The target is a VapC family toxin from a type II toxin-antitoxin system of Acidocella sp.: MVLLDTPSLLWWINRDNKLSPRALGAIEAERPGGEIIVSTLSAYQIARWVHEGRLELSMSPADWFARLQAAPEITLAPIDAPLALQAAPLPLAHAAARLLIAQARRLNCPLITQNPALAGAGLAKIIW

The starting binder is a nanobody (VHH): QVQLVESGGGLVQAGDSLRLSCAASGLTISSYILGWFRQAPGREREFVASISRSGKTRYGTDSVKGRFAISRDNAKNTMYLQMNSLKPEDTAVYYCAAGRFAINESSYDYWGQGTQVTVSS

Co-folded model of the target and the binder:
């Protein structure tokens, strides 16, 4: 299984070449097993970015995420109180990064991210 | 071939105003979210402002929001950054950018080469 950060999810869905070949290969390898993992944090981030004018979708964020969730290759990973408590002390500047690393650690799977701060931190296995 | 070219930078005194322009060629800006970034020597590039296709604006800090105004002119294929009440800490190279997403620095597809703004006290 692999966990996607939200930029990687958006690039993968839109077939954007900013998604590295190594990241694309790792994601596509998990398609048959339905183990492309998307955090519910991504629903929050997408809705926030649409609200802020940083992202434009062809439909509401709720409808967009409902269609994503229905895809057989996608598995949602929810955020709960134990995860939030595990994320809080992580030595990372941003809450979203702390939550996502904690989630990758709980799932014991690689995180797909371009973020160099995460790649260099040694807190989880990173693929890019 | 896509190009973004910044202009309007220069040396000014604290309290002065400048208007930066970013002229696009090889792309139609009406299809893009547009942004301004800046980089002071020895520092990481930081977000200044963005404007969506529909004209919704976003600013990096409250100080910038009160002094800077981003705008776009789709007919002229150009965007602008009006900078008022300039401070020495605004000294940086300013870059324009265009992208279909404006979620982080890496999400922008095209970048200009930059224009220097220097604010003396």
């Amino acid at each position: 299984m692999v966990l996607l950060d939200t930029p990687s999810l958006l690039w993968w869905i839109n077939r954007d070449n900013k998604l590295s070949p190594r990241a694309l290969g790792a994601i596509e390898a998990e398609r048959p097993g339905g183990e492309i993992i998307v955090s519910t944090l991504s629903a929050y981030q997408i809705a926030r970015w649409v609200h802020e004018g940083r992202l434009e979708l062809s439909m509401s964020p709720a409808d967009w995420f409902a269609r994503l969730q229905a895809a057989p290759e996608i598995t949602l990973a929810p955020i709960d109180a134990p995860l939030a408590l595990q994320a809080a002390p992580l030595p990372l500047a941003h809450a979203a990064a702390r939550l996502l690393i904690a989630q990758a650690r709980r799932l014991n799977c690689p995180l797909i991210t371009q973020n160099p701060a995460l790649a260099g931190a040694g807190l989880a296995k990173i693929i890019w | 071939q896509v190009q973004l070219v910044e202009s309007g930078g220069g040396l000014v005194q604290a309290g002065d105003s400048l208007r930066l322009s970013c002229a696009a060629s090889g792309l139609t800006i009406s299809s893009y979210i547009l942004g301004w970034f800046r980089q002071a020597p020895g520092r990481e590039r930081e977000f200044v402002a963005s404007i969506s296709r529909s004209g919704k604006t976003r600013y990096g800090t409250d100080s910038v929001k009160g002094r800077f105004a981003i705008s776009r002119d789709n007919a002229k294929n150009t965007m602008y950054l009006q900078m008022n009440s300039l401070k020495p800490e605004d000294t940086a190279v300013y870059y324009c950018a265009a992208g279909r997403f404006a979620i982080n620095e890496s999400s922008y597809d095209y970048w200009g080469q930059g224009t220097q703004v220097t604010v003396s006290s």

The site combines helical target residues, including P7, L10, W11 and W49 to E52, with loop residues, including K18, Q114 and G53 to E56. At the start, the binder's CDR1 touches target R54, its CDR2 lies along H51 to E56, and its CDR3 reaches from R54 across to W11 and K18. Numbering runs sequentially along each chain and follows no antibody scheme.

All structures here, and all verdicts on whether binding rises, falls or holds, come from computation rather than experiment. Mutations are always in the binder, and each variant is compared with the baseline, the best design up to that point.

Q: What does R53H do in CDR2?

A: The modelled interface is about as good as before, and the baseline stays. Binder R53 lies against target E56 and forms a salt bridge with it. Histidine keeps the contact and offers a hydrogen bond instead, which suggests that a full positive charge is dispensable here.

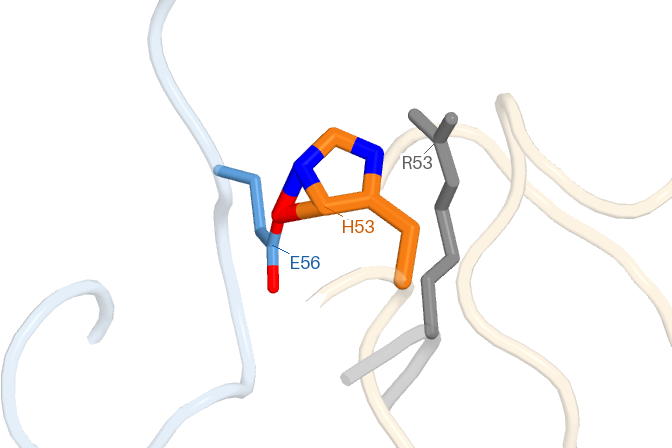
R53H beside target E56, with the old side chain in gray, the new one in orange and the target in blue. Only one of the repeated predictions is pictured each time, with dashes for its possible hydrogen bonds; a bond that most other predictions lack is treated as absent in the text.

Q: How does A102T/S107R fare in CDR3?

A: The modelled interface deteriorates sharply, and the pair is dropped. Binder A102 nestles against target R54 and hydrogen-bonds to it through its own backbone, while binder S107 only grazes target W11 and K18. The variant cannot be placed reliably, so its contacts are unknown. Threonine might crowd the backbone pairing, or arginine might repel K18.

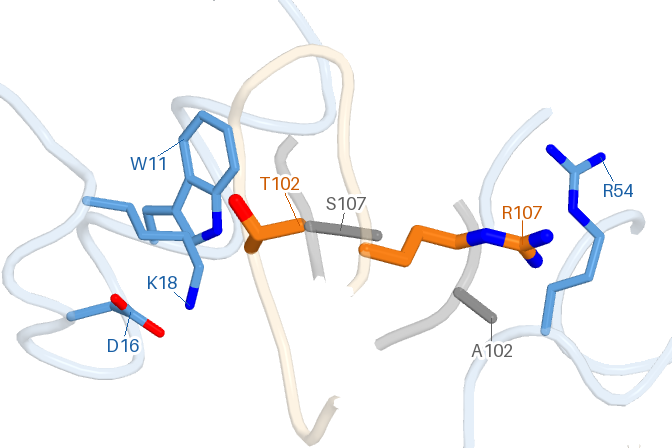
A102T/S107R laid onto the baseline pose, near target W11, D16, K18 and R54.

Q: What happens with I33F/S106A?

A: The modelled interface improves, and this variant becomes the baseline. In CDR1, I33 touches only target R54, whereas phenylalanine spreads across R54, L55 and E56. In CDR3, S106 has only faint contacts, while A106 makes a backbone hydrogen bond to target K18. Binder R53 and S54 also gain hydrogen bonds to target E56. A broad ring covering the loop is a plausible benefit, but the mutations arrive together and neither can take the credit.

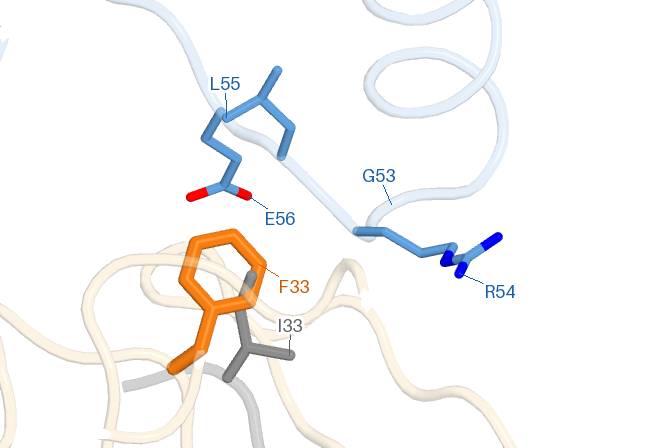
I33F with target G53, R54, L55 and E56.

Q: What comes of K56L/S107H?

A: The modelled interface deteriorates, so neither mutation is kept. Binder K56 in CDR2 hydrogen-bonds to the backbone of target H51 and rests against G53. Leucine, with no donor in its side chain, retains only the G53 contact. Binder H107 reaches target P7 and W11, and binder F101 takes over from I103 at P7. Either the lost bond or the CDR3 rearrangement could be the cost.

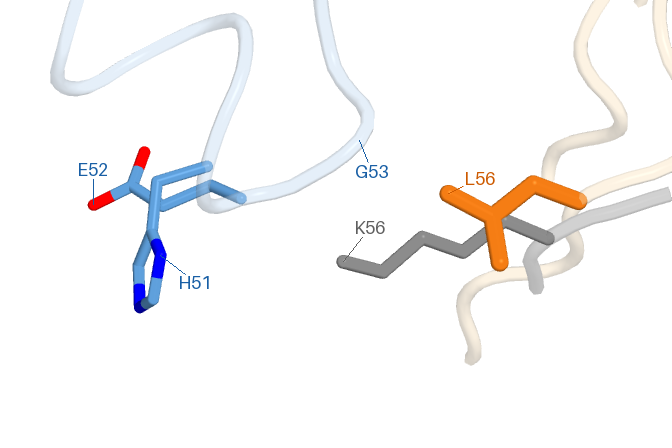
K56L with target H51, E52 and G53.

Q: Where does I103M/S107N lead?

A: To a steep deterioration of the modelled interface, and the baseline stands. Binder I103 sits against target P7, W49 and R54, while S107 hardly reaches target K18. No dependable pose emerges for the variant. Flexible methionine may fill this nonpolar patch less well than isoleucine, though asparagine could equally be responsible.

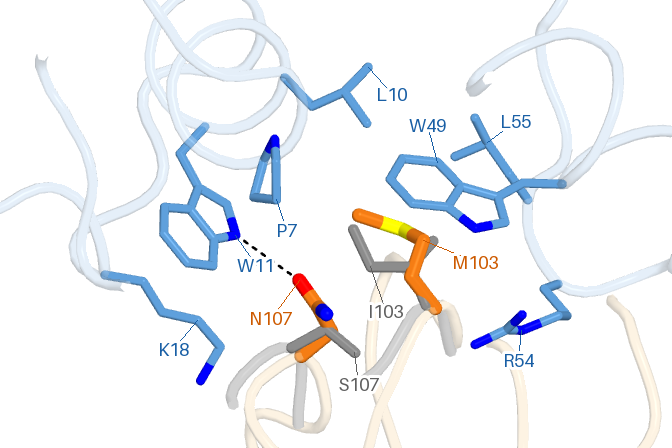
I103M/S107N with target P7, L10, W11, K18, W49, R54 and L55.

Q: What is the effect of R58A/Y108F?

A: This pair improves the modelled interface and is carried forward. Binder R58 in CDR2 holds its positive charge close to that of target R54. Alanine removes the charge while still touching R54, and framework residue F47 now meets R54 too. Binder position 108 keeps its backbone hydrogen bond to target K18, although binder R53 and I103 each lose a hydrogen bond. Relief of repulsion is a reasonable explanation, but R58A is not tested alone.

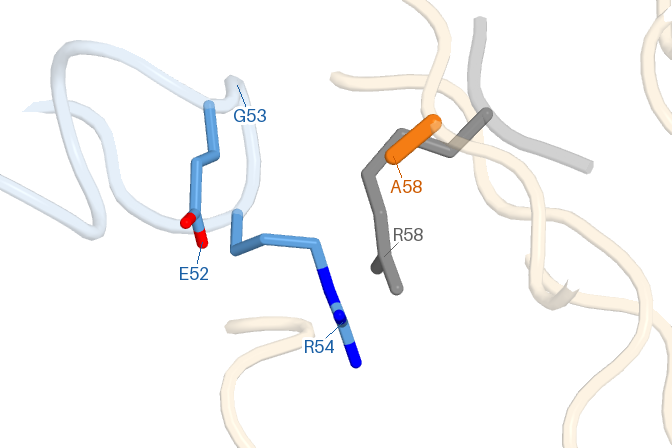
R58A with target E52, G53 and R54.

Q: How does the design respond to A106E/S107Q?

A: The modelled interface deteriorates badly, and both mutations are discarded. Binder A106 rests on target W11 and bonds through its backbone to K18, which binder S107 just brushes. Glutamate might seem a natural partner for that lysine, yet the variant has no trustworthy pose. Longer polar side chains may not fit beside the tryptophan.

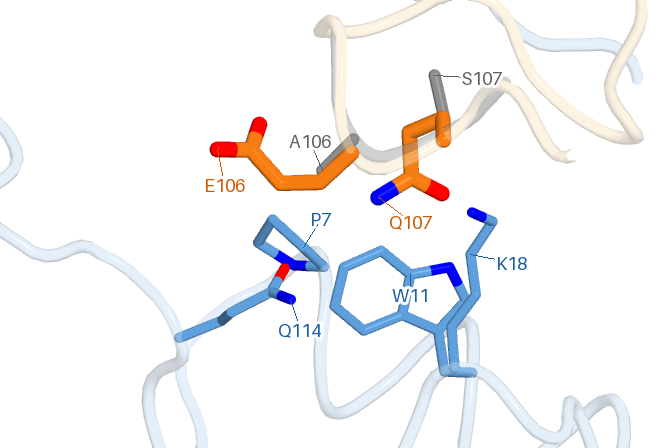
A106E/S107Q laid onto the baseline pose, near target P7, W11, K18 and Q114.

Q: What does F33H do in CDR1?

A: With histidine the modelled interface deteriorates, so F33 stays. Both rings touch target R54, L55 and E56, and the contacts alone do not explain the difference. The larger, less polar phenyl ring probably suits a surface formed by leucine and the hydrocarbon stems of the charged residues.

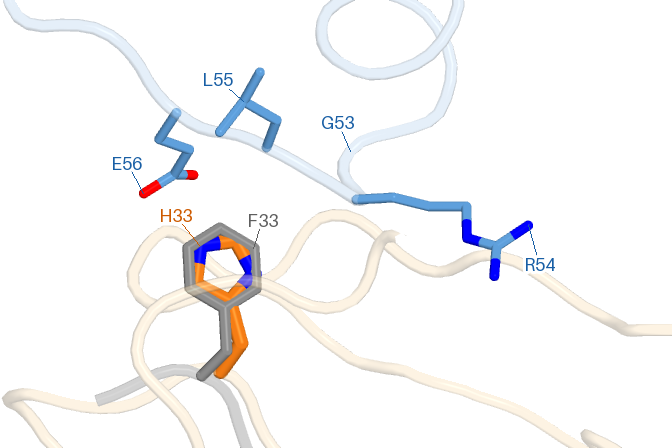
F33H with target G53, R54, L55 and E56.

Q: What follows from F101I in CDR3?

A: A large deterioration of the modelled interface follows, and the mutation is set aside. Binder F101 touches target L10 and L55, while isoleucine reaches only L55. Isoleucine also branches right next to the backbone, which may constrain the loop beside binder A102 and I103.

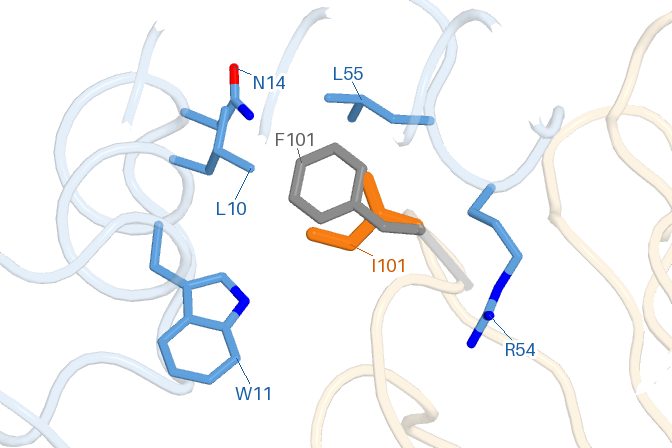
F101I with target L10, W11, N14, R54 and L55.

Q: How does A106T turn out?

A: The modelled interface deteriorates markedly, leaving A106 in place. Threonine keeps the backbone hydrogen bond to target K18, but touches Q114 in place of W11. Binder I103 regains a backbone hydrogen bond to target R54, evidently without compensating. The likely lesson is that a small side chain settles more easily against W11.

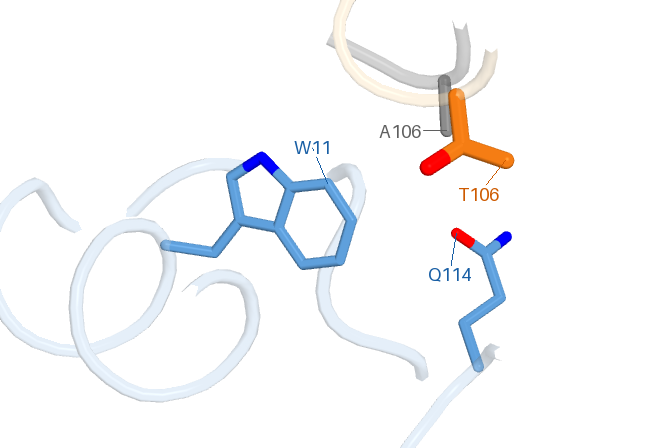
A106T with target W11 and Q114.

Q: What about F101S?

A: Serine improves the modelled interface and joins the baseline. It gives up the phenylalanine's hold on target L10 and L55, and only skims R54 and L55. Binder I103 now contacts L55, while binder A106 loses its hydrogen bond to target K18.

Since serine also leaves L10, losing that contact cannot by itself explain the isoleucine result. A small, unbranched residue may instead give CDR3 room to seat I103.

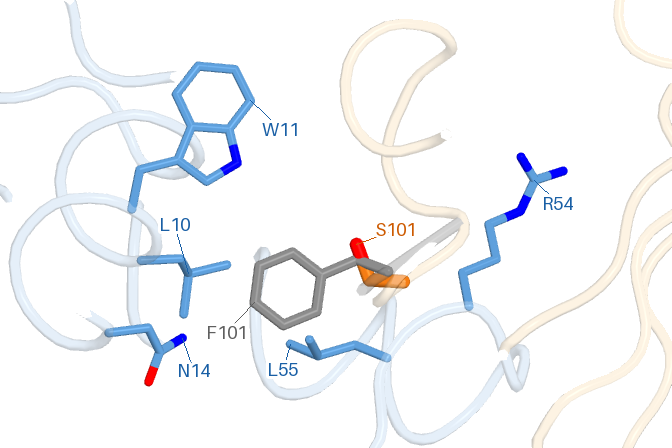
F101S with target L10, W11, N14, R54 and L55.

Q: What does A58H/I103F bring?

A: The modelled interface holds roughly level, and the baseline is retained. Binder H58 presses against target E52 and R54, which alanine scarcely reaches. Binder F103 adds target L10 and W11 to the P7, W49 and L55 that isoleucine covers, and hydrogen-bonds to R54 through its backbone. Meanwhile, binder F47 leaves target R54, and binder S52 and S54 loosen their grip on target E56. The gains and losses may cancel.

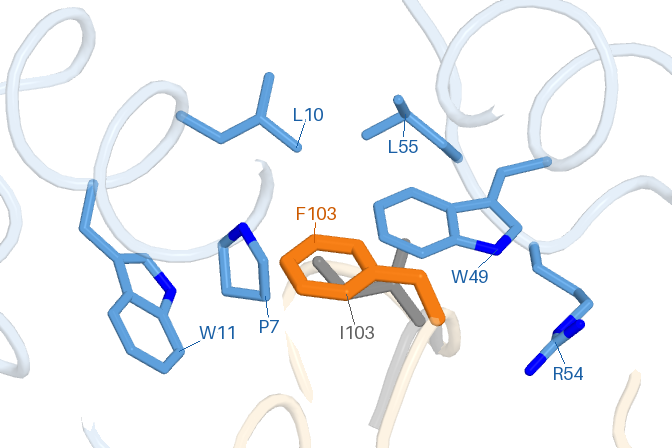
I103F with target P7, L10, W11, W49, R54 and L55.

Q: What happens with S52V in CDR2?

A: The modelled interface deteriorates severely, and serine is kept. Binder S52 hydrogen-bonds to target E56. Valine touches target G53 and E56 but cannot make that bond, and binder I103 loses contact with target R54. Setting a nonpolar group against a carboxylate in place of its partner is probably costly.

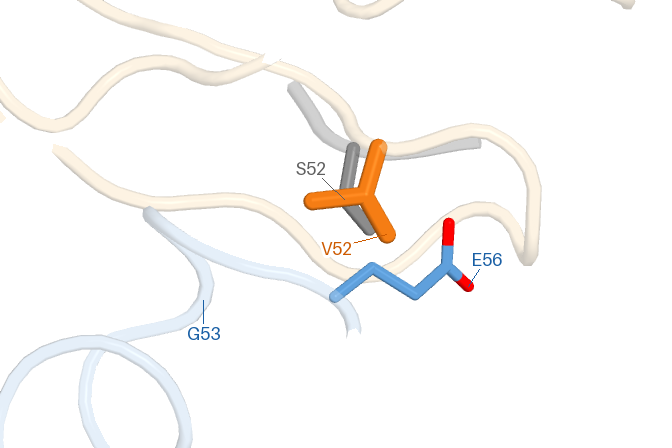
S52V with target G53 and E56.

Q: How does F33Q/R53F fare?

A: Here the modelled interface deteriorates greatly, and the variant is abandoned. The mutations remove both the binder's ring over target R54, L55 and E56 and its salt bridge to E56. No credible pose remains to inspect. The earlier histidine variants cast more suspicion on position 33, but do not settle the matter.

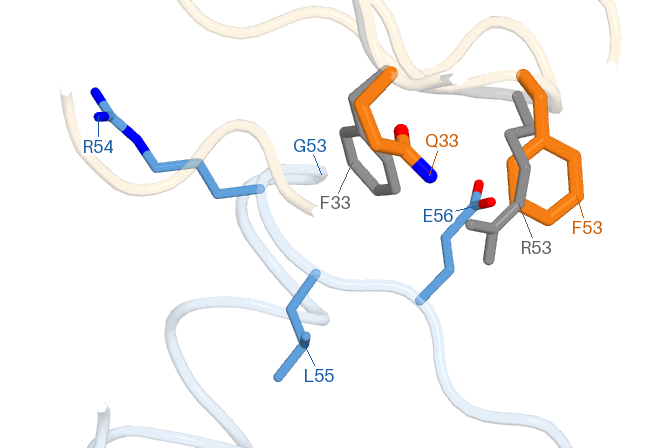
F33Q/R53F laid onto the baseline pose, near target G53, R54, L55 and E56.

Q: What does R53Y do?

A: It leaves the modelled interface about even, so R53 remains. Tyrosine lies against target E56 without the salt bridge. Binder S54 and K56 lose hydrogen bonds to target E56 and H51 respectively, and binder I103 slips off target R54, all at little apparent cost. As with histidine, the charge at binder position 53 seems optional.

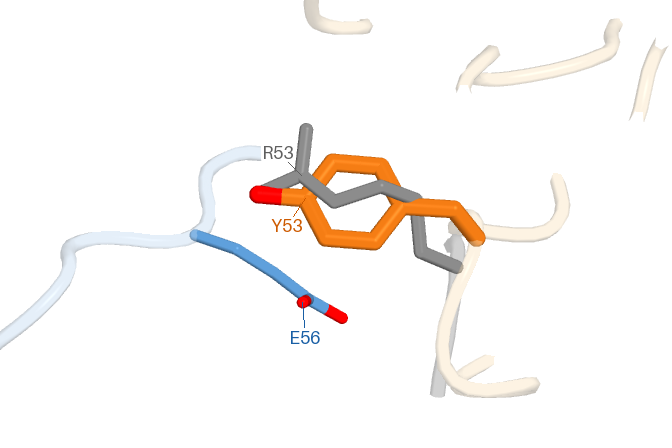
R53Y with target E56.

Q: What is the result of S52N?

A: The modelled interface neither improves nor deteriorates appreciably, and the baseline is unchanged. Like serine, asparagine touches target E56 and hydrogen-bonds to it. Among other shifts, binder S54 loses its bonds to E56 and binder R100 gains a salt bridge to target D16. Set beside valine, this suggests that position 52 needs a hydrogen-bond donor.

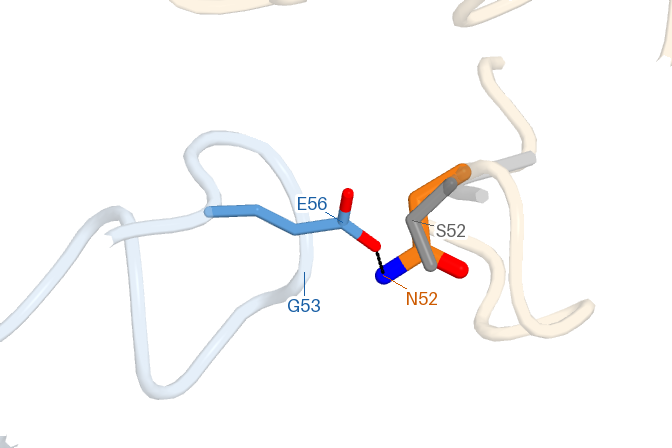
S52N with target G53 and E56.

Q: What comes of R53Y/A102R?

A: The modelled interface deteriorates drastically, and the pair is not adopted. With no reliable pose, the fate of the binder's contacts with target E56 and R54 is unknown. R53Y alone is neutral on this same baseline, which points to A102R. It would put a bulky positive side chain where alanine fits against the positive target R54.

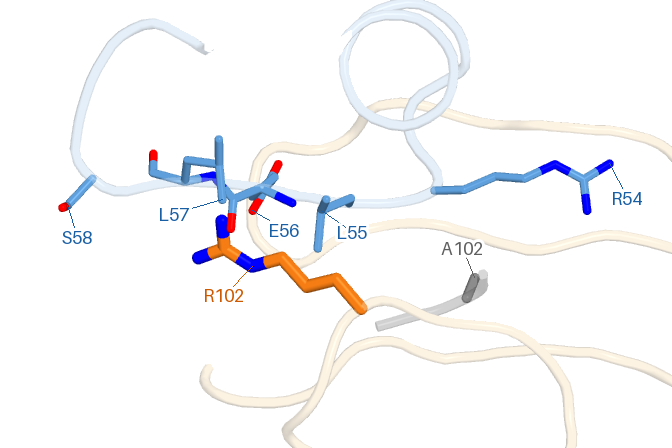
A102R laid onto the baseline pose, near target R54, L55, E56, L57 and S58.

Q: And what does A102H do?

A: It too makes the modelled interface deteriorate strongly, so alanine stays. Histidine preserves the backbone pairing with target R54 and even adds a hydrogen bond, while binder I103 trades contact with R54 for target L10. These contacts do not readily explain so large a loss. Together with the threonine and arginine variants, the result suggests there is little room here.

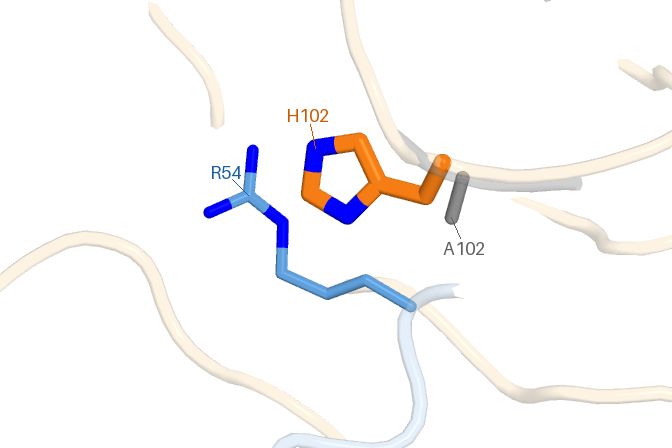
A102H with target R54.

The best design overall carries I33F/R58A/F101S/S106A/Y108F, and its confidently modelled interface is far better than the starting one: QVQLVESGGGLVQAGDSLRLSCAASGLTISSYFLGWFRQAPGREREFVASISRSGKTAYGTDSVKGRFAISRDNAKNTMYLQMNSLKPEDTAVYYCAAGRSAINEASFDYWGQGTQVTVSS

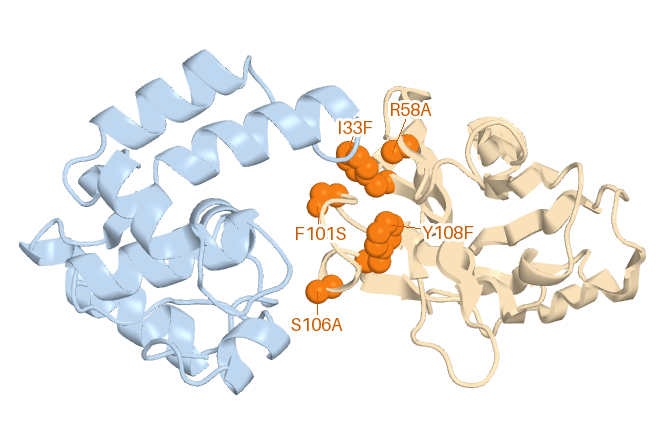
The final complex, with the target in pale blue, the binder in pale orange and the side chains that differ from the start as orange spheres.

The predictions favor a binder that grips the target's R54 to E56 loop. That means phenylalanine over the loop at binder position 33, alanine at 102 pairing its backbone with target R54, and a hydrophobic residue at 103 against target P7, W49 and L55. Target E56 is best met by a donor at binder position 52, such as serine or asparagine, while position 53 is more tolerant. Around the edges, binder K56 bonds to the backbone of target V50 and H51, binder F47 touches target R54, and binder D109 forms a salt bridge with target K18.

The predictions also favor small residues nearby, namely serine at binder position 101 and alanine at 106, and they lean against a positive charge at 58. They disfavor polar replacements at 33, valine at 52, larger side chains at 102, and branching next to the backbone at 101 or 106. Every variant that enlarges binder S107 fares worse as well, although each also carries another mutation.